Interviewer: The target is a DUF3316 domain-containing protein from uncultured Psychromonas sp.

Target sequence: MRMTTIKTALIASTMAILSTQAFASNTTTHQATRVVPTADMTSKAAAYDLAFDKLAILKTASPTELNNDLGRVAVNYPNSVELNDGAYITVAEKMNANGNTVYTGLVNVSVTFDMAD

Starting binder: DREVEVIVERNEDGFTITIYLDPNRKVTIDPERSDSDPVLIVFLPDGYSLRIDVDRATGDVVVTLFDPNGNVLAVTEGNASRGKVRFKFKLKRA

This is the structural model for those sequences.
Amino acid sequence: MRMTTIKTALIASTMAILSTQAFASNTTTHQATRVVPTADMTSKAAAYDLAFDKLAILKTASPTELNNDLGRVAVNYPNSVELNDGAYITVAEKMNANGNTVYTGLVNVSVTFDMAD
Amino acid sequence: DREVEVIVERNEDGFTITIYLDPNRKVTIDPERSDSDPVLIVFLPDGYSLRIDVDRATGDVVVTLFDPNGNVLAVTEGNASRGKVRFKFKLKRA
């Protein structure tokens, strides 16, 4: 019977795939933090604005884009990268080579991703 | 509803900011080493966000809560010059 044969083949294929995946590719979930700096700005407000824009981009990025933007935190499963809640922005004050005060936005993010065991 | 807590605490080197996203998850920020500005935006669950401003000279703290569209929902003030100050927010789940 064609329906019975299809069901049998699918069950065998599913069992084989499940068995192979269950034994061959265990994964664990990891977290990492990253700090993404912006360009230097002459005011704090401008630095916060750039950092806000950078974070908005990270929030809308696909998992693989997010992985690439954050220095490839996930090697085995780049599409497993997810941005965690609790991202935050600070601004660092520093002096440039000309002796002028400049401000760098710092986007602090945390991600969750999978790794092969 | 979800409860988020912000704690700003004076220590010998400056101020430490702790944000409890929920009872099991927290973010701790210690800006004193770099003397950087306070945390501008902390992204909370369900699209909410906080802005936290700390005046290092006075210990004045302003916490602004934003909805998922960036609108101000609340502005709360306190002072941490003599210890710590706590802010609590109840957020509706999406």
């Amino acid at each position: 019977m064609r329906m019975t044969t299809i069901k049998t083949a699918l069950i065998a294929s599913t069992m084989a795939i499940l068995s192979t995946q269950a034994f061959a590719s265990n994964t664990t979930t990891h977290q990492a933090t990253r700090v993404v700096p912006t360009a230097d700005m002459t005011s704090k407000a401008a630095a916060y604005d750039l950092a806000f824009d950078k974070l908005a981009i990270l929030k809308t990025a696909s998992p693989t884009e997010l992985n690439n933007d954050l220095g490839r935190v996930a090697v085995n499963y780049p599409n497993s990268v997810e941005l965690n809640d609790g991202a935050y922005i600070t601004v660092a004050e520093k002096m440039n080579a000309n002796g002028n005060t400049v401000y760098t936005g710092l986007v602090n993010v945390s991600v969750t991703f999978d790794m092969a065991d | 509803d979800r409860e988020v807590e912000v704690i700003v605490e004076r220590n010998e080197d400056g101020f430490t900011i702790t944000i409890y996203l929920d009872p099991n998850r927290k973010v701790t920020i210690d800006p004193e080493r770099s003397d950087s500005d306070p945390v501008l935006i902390v992204f909370l669950p369900d699209g909410y966000s906080l802005r936290i401003d700390v005046d290092r000279a006075t210990g004045d703290v302003v916490v602004t809560l934003f909805d998922p569209n960036g609108n101000v929902l609340a502005v709360t003030e306190g002072n941490a010059s003599r210890g710590k100050v706590r802010f609590k927010f109840k957020l509706k789940r999406a």

Designer: All structures and binding effects here are computed estimates, untested by experiment.

Interviewer: The starting binder has no reliable pose, so its L21, in strand 2, has no known partner. Should I worry about L21K?

Designer: Yes, binding is predicted to worsen. There is still no dependable pose to explain why.

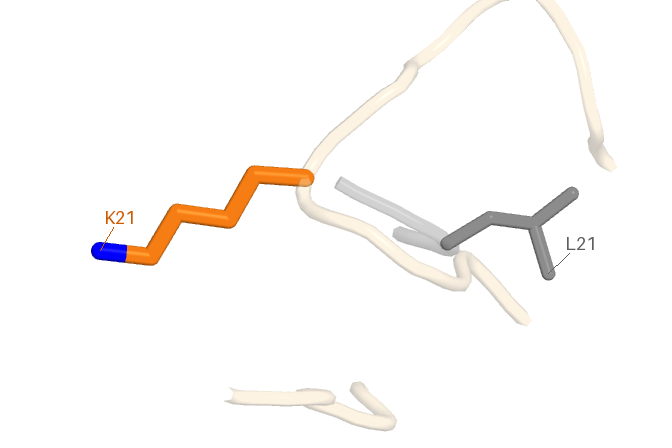
L21K, with the old binder overlaid on the new pose and no target residue near enough to draw; close-ups show old side chains gray, new ones orange and target residues blue. These views use one predicted model apiece and draw its polar contacts as dashes; some don't hold up in repeat predictions, and the text doesn't count them.

Interviewer: What's the verdict on L21E/L40I/F43Y, which also reaches into strand 4, again with no known contacts?

Designer: Unfavorable: weaker predicted binding. The pose stays uncertain, and no single mutation can be blamed.

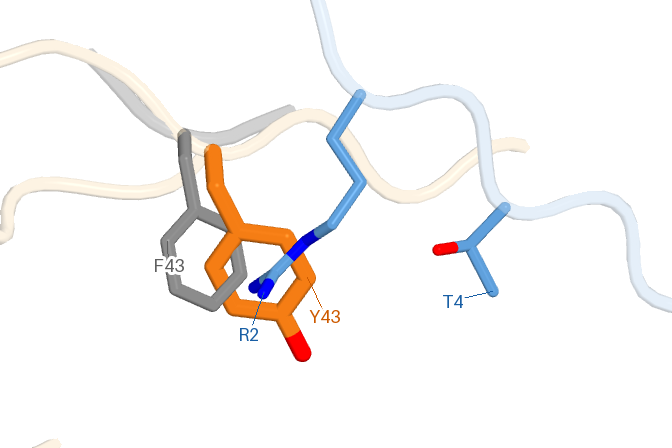
F43Y with target R2 and T4, the old binder overlaid on the new pose.

Interviewer: Binder P31, in strand 3, has no assigned partner either. What does P31F do?

Designer: It strengthens predicted binding and enters the parent sequence. A credible pose emerges, with F31 against target T90. Phenylalanine offers more nonpolar surface, and removing proline may also help the strand.

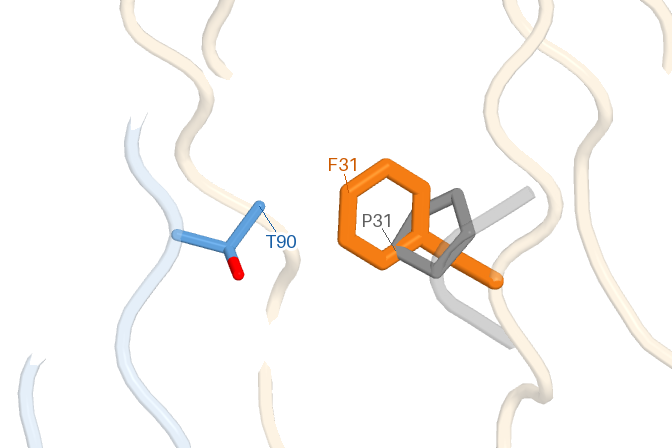
P31F with target T90.

Interviewer: Binder R25 now forms a salt bridge with target D85, and I29 rests on Y88. Binder I41 touches Y48 and F52 and pairs backbones with I89. Is R25Q/I29Q/I41F stronger or weaker?

Designer: Much weaker, in the prediction, and the pose becomes unreliable. Losing a charge pair and a nonpolar contact could contribute, but the mutations come together.

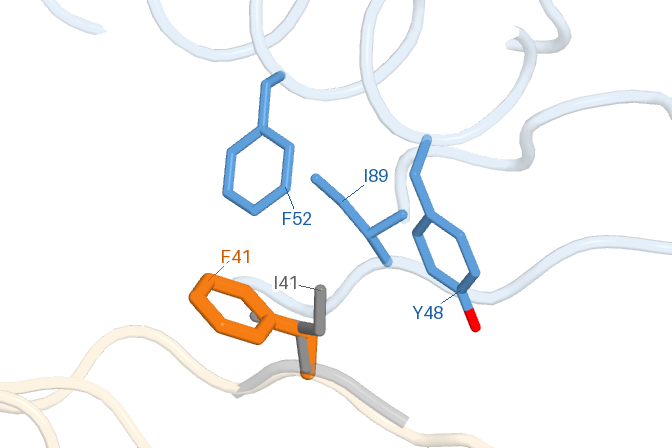
I41F with target Y48, F52 and I89, the variant overlaid on the earlier pose.

Interviewer: What happens with I41F alone, at that same spot against target Y48 and F52?

Designer: Binding likely goes up sharply, and F41 is kept. It retains isoleucine's partners, though binder L40 loses target Y88. A ring probably fits the two helix aromatics better. This points to the glutamines, singly or together, as the previous trial's problem.

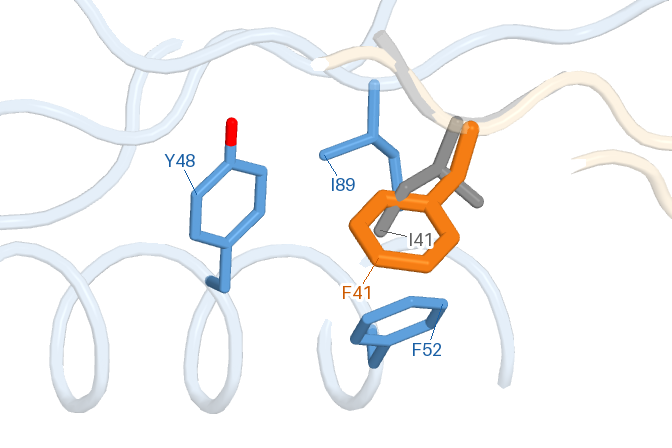
I41F with target Y48, F52 and I89.

Interviewer: Binder V27, in strand 3, lies against target G86 and Y88. Is V27Y likely to strengthen binding?

Designer: No, it probably weakens it greatly. Tyrosine keeps both contacts and hydrogen-bonds to the target backbone at D85 and G86, while binder L40 regains Y88. Those gains don't explain the loss; perhaps the ring is too bulky.

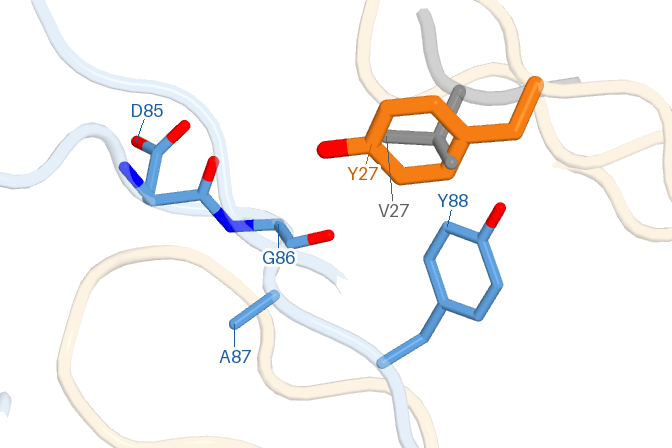
V27Y with target D85, G86, A87 and Y88.

Interviewer: Binder F41 sits against target Y48 and F52. I'm worried F41M might wreck binding. Should I be?

Designer: Yes, a large drop is predicted. The backbone bond to target I89 survives, but both aromatic contacts vanish. A flexible chain seems a poor substitute for the ring.

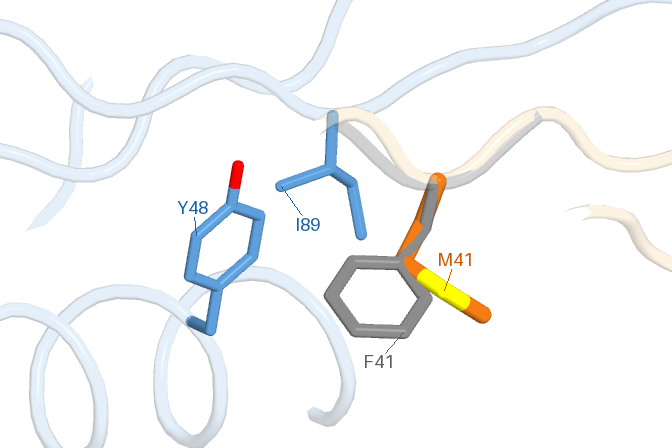
F41M with target Y48 and I89, the old binder overlaid on the new pose.

Interviewer: Binder D37, in a loop, touches and hydrogen-bonds to target Y48. What's the verdict on D37Y?

Designer: Indifferent: no real predicted change, so D37 stays. Tyrosine gives up Y48 and only grazes target K44, suggesting that this hydrogen bond is dispensable.

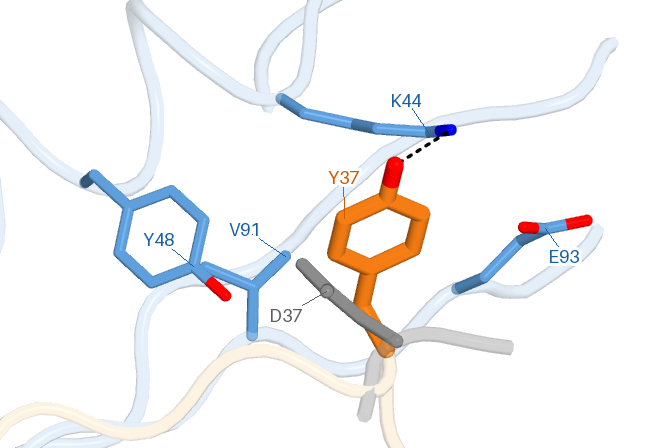
D37Y with target K44, Y48, V91 and E93.

Interviewer: Binder L21 touches target D85 and G86, D37 meets Y48, and F41 meets Y48 and F52. What does L21N/D37E/F41W do?

Designer: It greatly weakens predicted binding, leaving no trustworthy pose. Tryptophan may be oversized, or asparagine too polar, but this trial can't separate the three mutations.

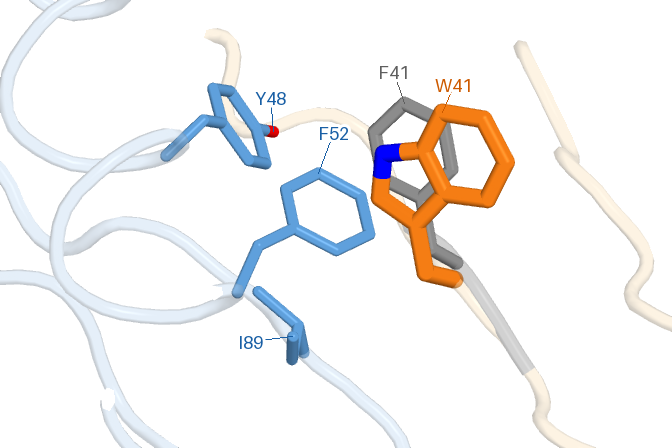
F41W with target Y48, F52 and I89, the variant overlaid on the earlier pose.

Interviewer: Binder V39, in strand 4, touches target Y48 and hydrogen-bonds to it through its own backbone. Is V39L stronger or weaker?

Designer: Neither; the predictions are about equal, and the parent sequence stands. Leucine makes the same contacts, so its extra carbon apparently adds little.

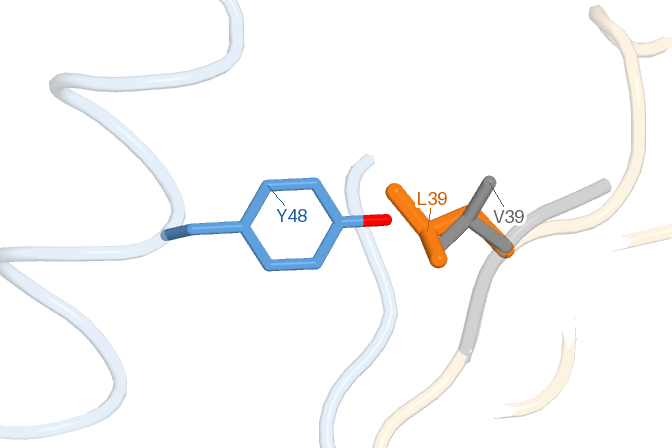
V39L with target Y48.

Interviewer: Binder I29 leans on target Y88, L40 brushes I89 and T90, and F41 meets Y48 and F52. What happens with I29E/L40R/F41R?

Designer: Binding likely falls steeply, and no clear pose remains. Putting charges on a largely nonpolar face is a plausible cause, though their individual shares are unknown.

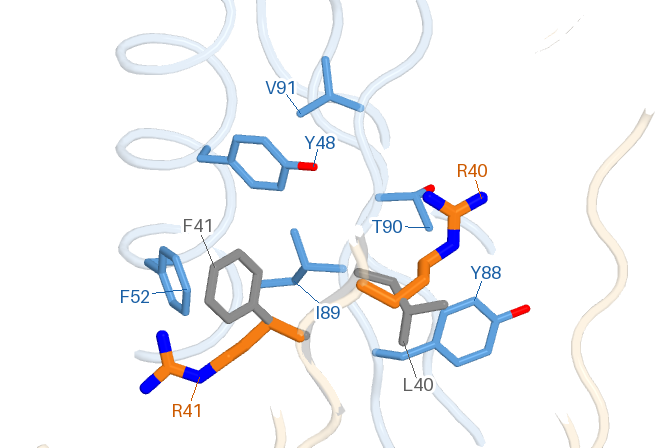
F41R and L40R with target Y48, F52, Y88, I89, T90 and V91, the variant overlaid on the earlier pose.

Interviewer: Binder V42, in strand 4, contacts target Y88. Is V42L likely to strengthen binding?

Designer: No, it's probably neutral, and V42 stays. Leucine keeps Y88 and also reaches G86, so there seems to be room, but little reward for filling it.

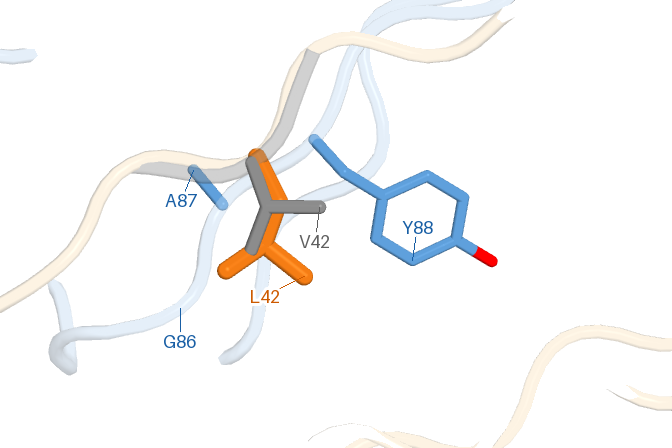
V42L with target G86, A87 and Y88.

Interviewer: Should I worry about F41L, replacing the binder's ring against target Y48 and F52?

Designer: Yes, predicted binding is much worse. Leucine keeps Y48 and the backbone bond to I89 but misses F52. With isoleucine and methionine also trailing phenylalanine, shape seems to matter beyond greasiness.

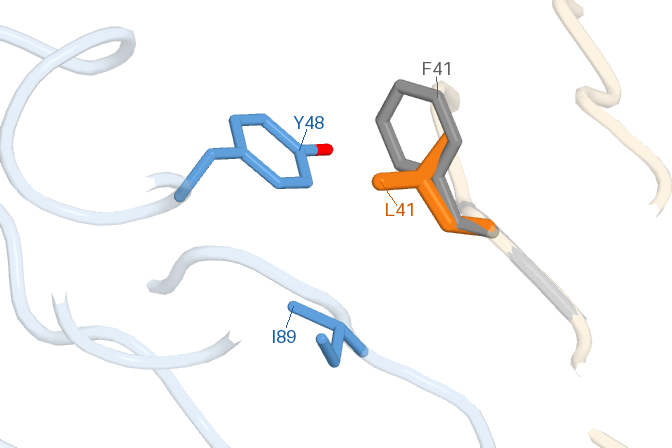
F41L with target Y48 and I89, the old binder overlaid on the new pose.

Interviewer: Binder V39 meets target Y48, while I19 in strand 2 and G59 in strand 6 make no lasting target contact. What's the verdict on I19V/V39E/G59D?

Designer: Favorable: stronger predicted binding, and all three join the parent sequence. E39 loses the backbone bond but lies against target Y48 and K44, forming a salt bridge with the lysine. Binder R51 gains a hydrogen bond to Y48, R25 settles against D85, and L40 against Y88. V19 and D59 stay off the interface. The charge pair may help, but this trial doesn't isolate it.

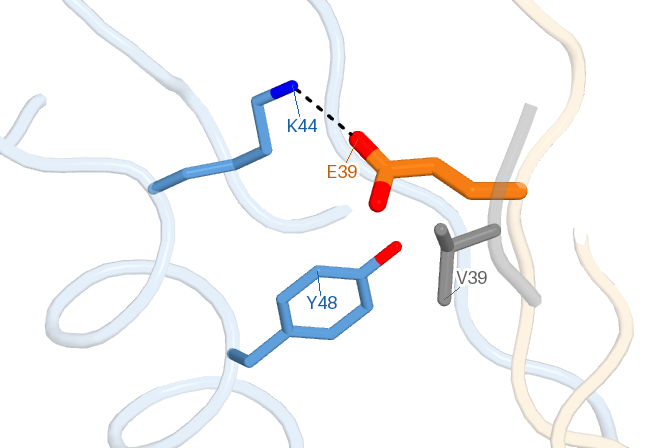
V39E with target K44 and Y48.

Interviewer: What does E39D do, shortening the binder side chain that lies along target K44 and Y48?

Designer: It weakens predicted binding. Aspartate keeps the salt bridge and hydrogen-bonds to Y48, as does the binder's L40 backbone. But the packing at position 39 goes, along with L40's contact with Y88 and R51's bond to Y48. Glutamate's length seems to matter alongside its charge.

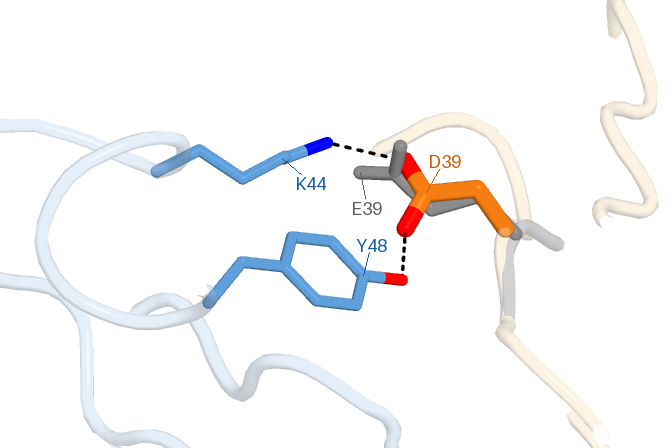
E39D with target K44 and Y48.

Interviewer: Binder D30, in strand 3, has no persistent target contact. Is D30G stronger or weaker?

Designer: Neither, by prediction, so D30 remains. Glycine makes no steady contact either, consistent with a position outside the interface.

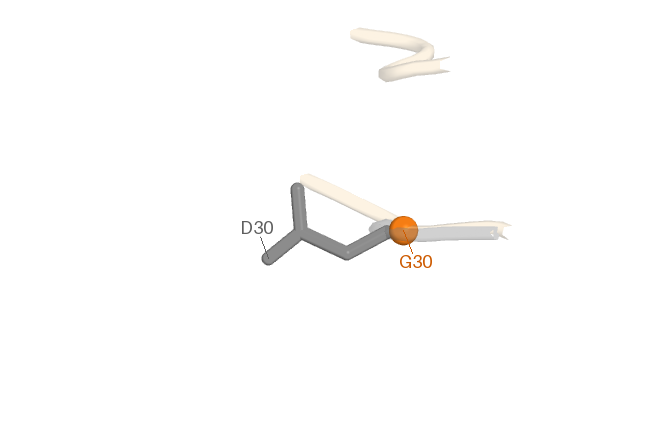
D30G, with no target residue near enough to draw.

Interviewer: Binder F31 rests on target T90. What happens with F31W?

Designer: Binding likely stays put, and F31 is retained. Tryptophan also covers T90, and binder E39 adds a hydrogen bond to Y48. Either ring appears to suffice here.

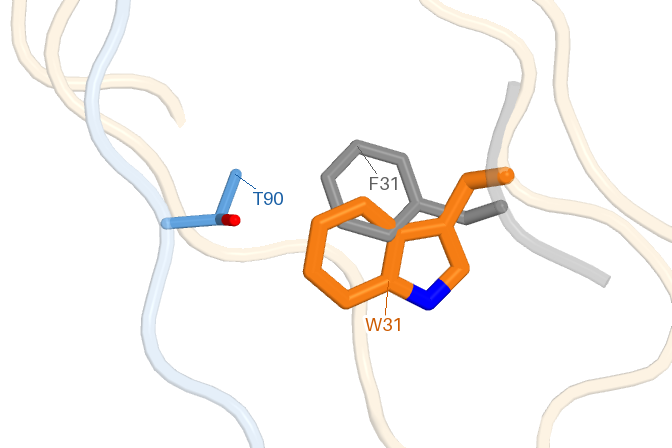
F31W with target T90.

Interviewer: Binder E39 pairs with target K44 and touches Y48. Is reverting it with E39V likely to strengthen binding?

Designer: No, it probably weakens it. Valine touches Y48 and restores the backbone bond, but the salt bridge disappears. Binder S36 picks up a hydrogen bond to K44, while R25 loses its packing on D85 and R51 its bond to Y48. Since V19 and D59 remain, this supports a contribution from glutamate itself.

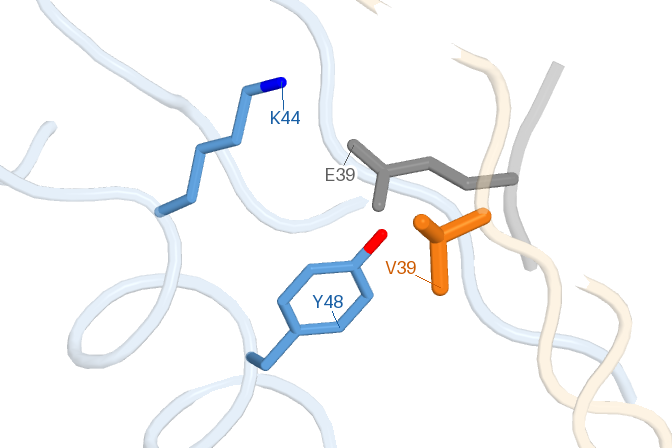
E39V with target K44 and Y48.

Interviewer: Binder F31 touches target T90, L40 touches Y88, and P45 touches D85. Should I worry about F31V/L40V/P45L?

Designer: Yes, binding is predicted to worsen greatly. V31 loses T90, although V40 touches both it and Y88. L45 contacts target N84 and D85, with a backbone bond to the latter. Binder E39 trades its K44 contacts for a backbone bond to Y48, and R25 packs less against D85. Losing the ring and the charge pair may outweigh the gains, but no mutation is isolated.

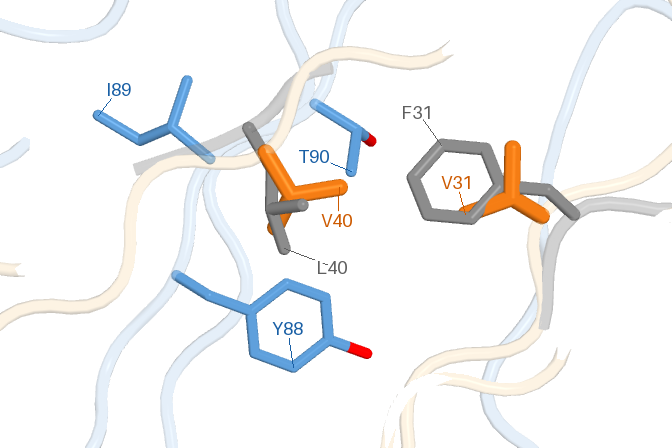
L40V and F31V with target Y88, I89 and T90, the old binder overlaid on the new pose.

Interviewer: Which design comes out best?

Designer: The one carrying I19V/P31F/V39E/I41F/G59D, with a confidently modelled interface and far better predicted binding than the start.

Final binder: DREVEVIVERNEDGFTITVYLDPNRKVTIDFERSDSDPELFVFLPDGYSLRIDVDRATDDVVVTLFDPNGNVLAVTEGNASRGKVRFKFKLKRA

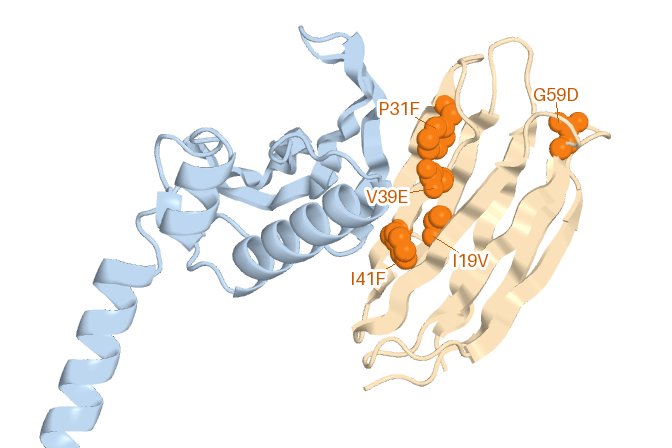
The final complex, with the target pale blue, the binder pale orange and side chains changed from the start as orange spheres.

Interviewer: What does this target want from a binder?

Designer: The predictions favor a strand that pairs with the target's backbone at G86, A87 and I89, through binder F43 and F41. Position 41 does best as phenylalanine against target Y48 and F52, while F43 covers F52, L55, A87 and I89. Binder V27, I29, L40 and V42 form a nonpolar surface against target Y88, and position 31 suits an aromatic ring over T90.

At the edges, they favor glutamate at binder position 39 for target K44. The modelled interface also has binder R25 paired with D85, L21 and P45 beside it, and R51 bonded to Y48.

They argue against aliphatic replacements at 41, tyrosine at 27, and aspartate or valine at 39. Polar or charged residues on the nonpolar face also look risky, though that evidence comes from combined mutations.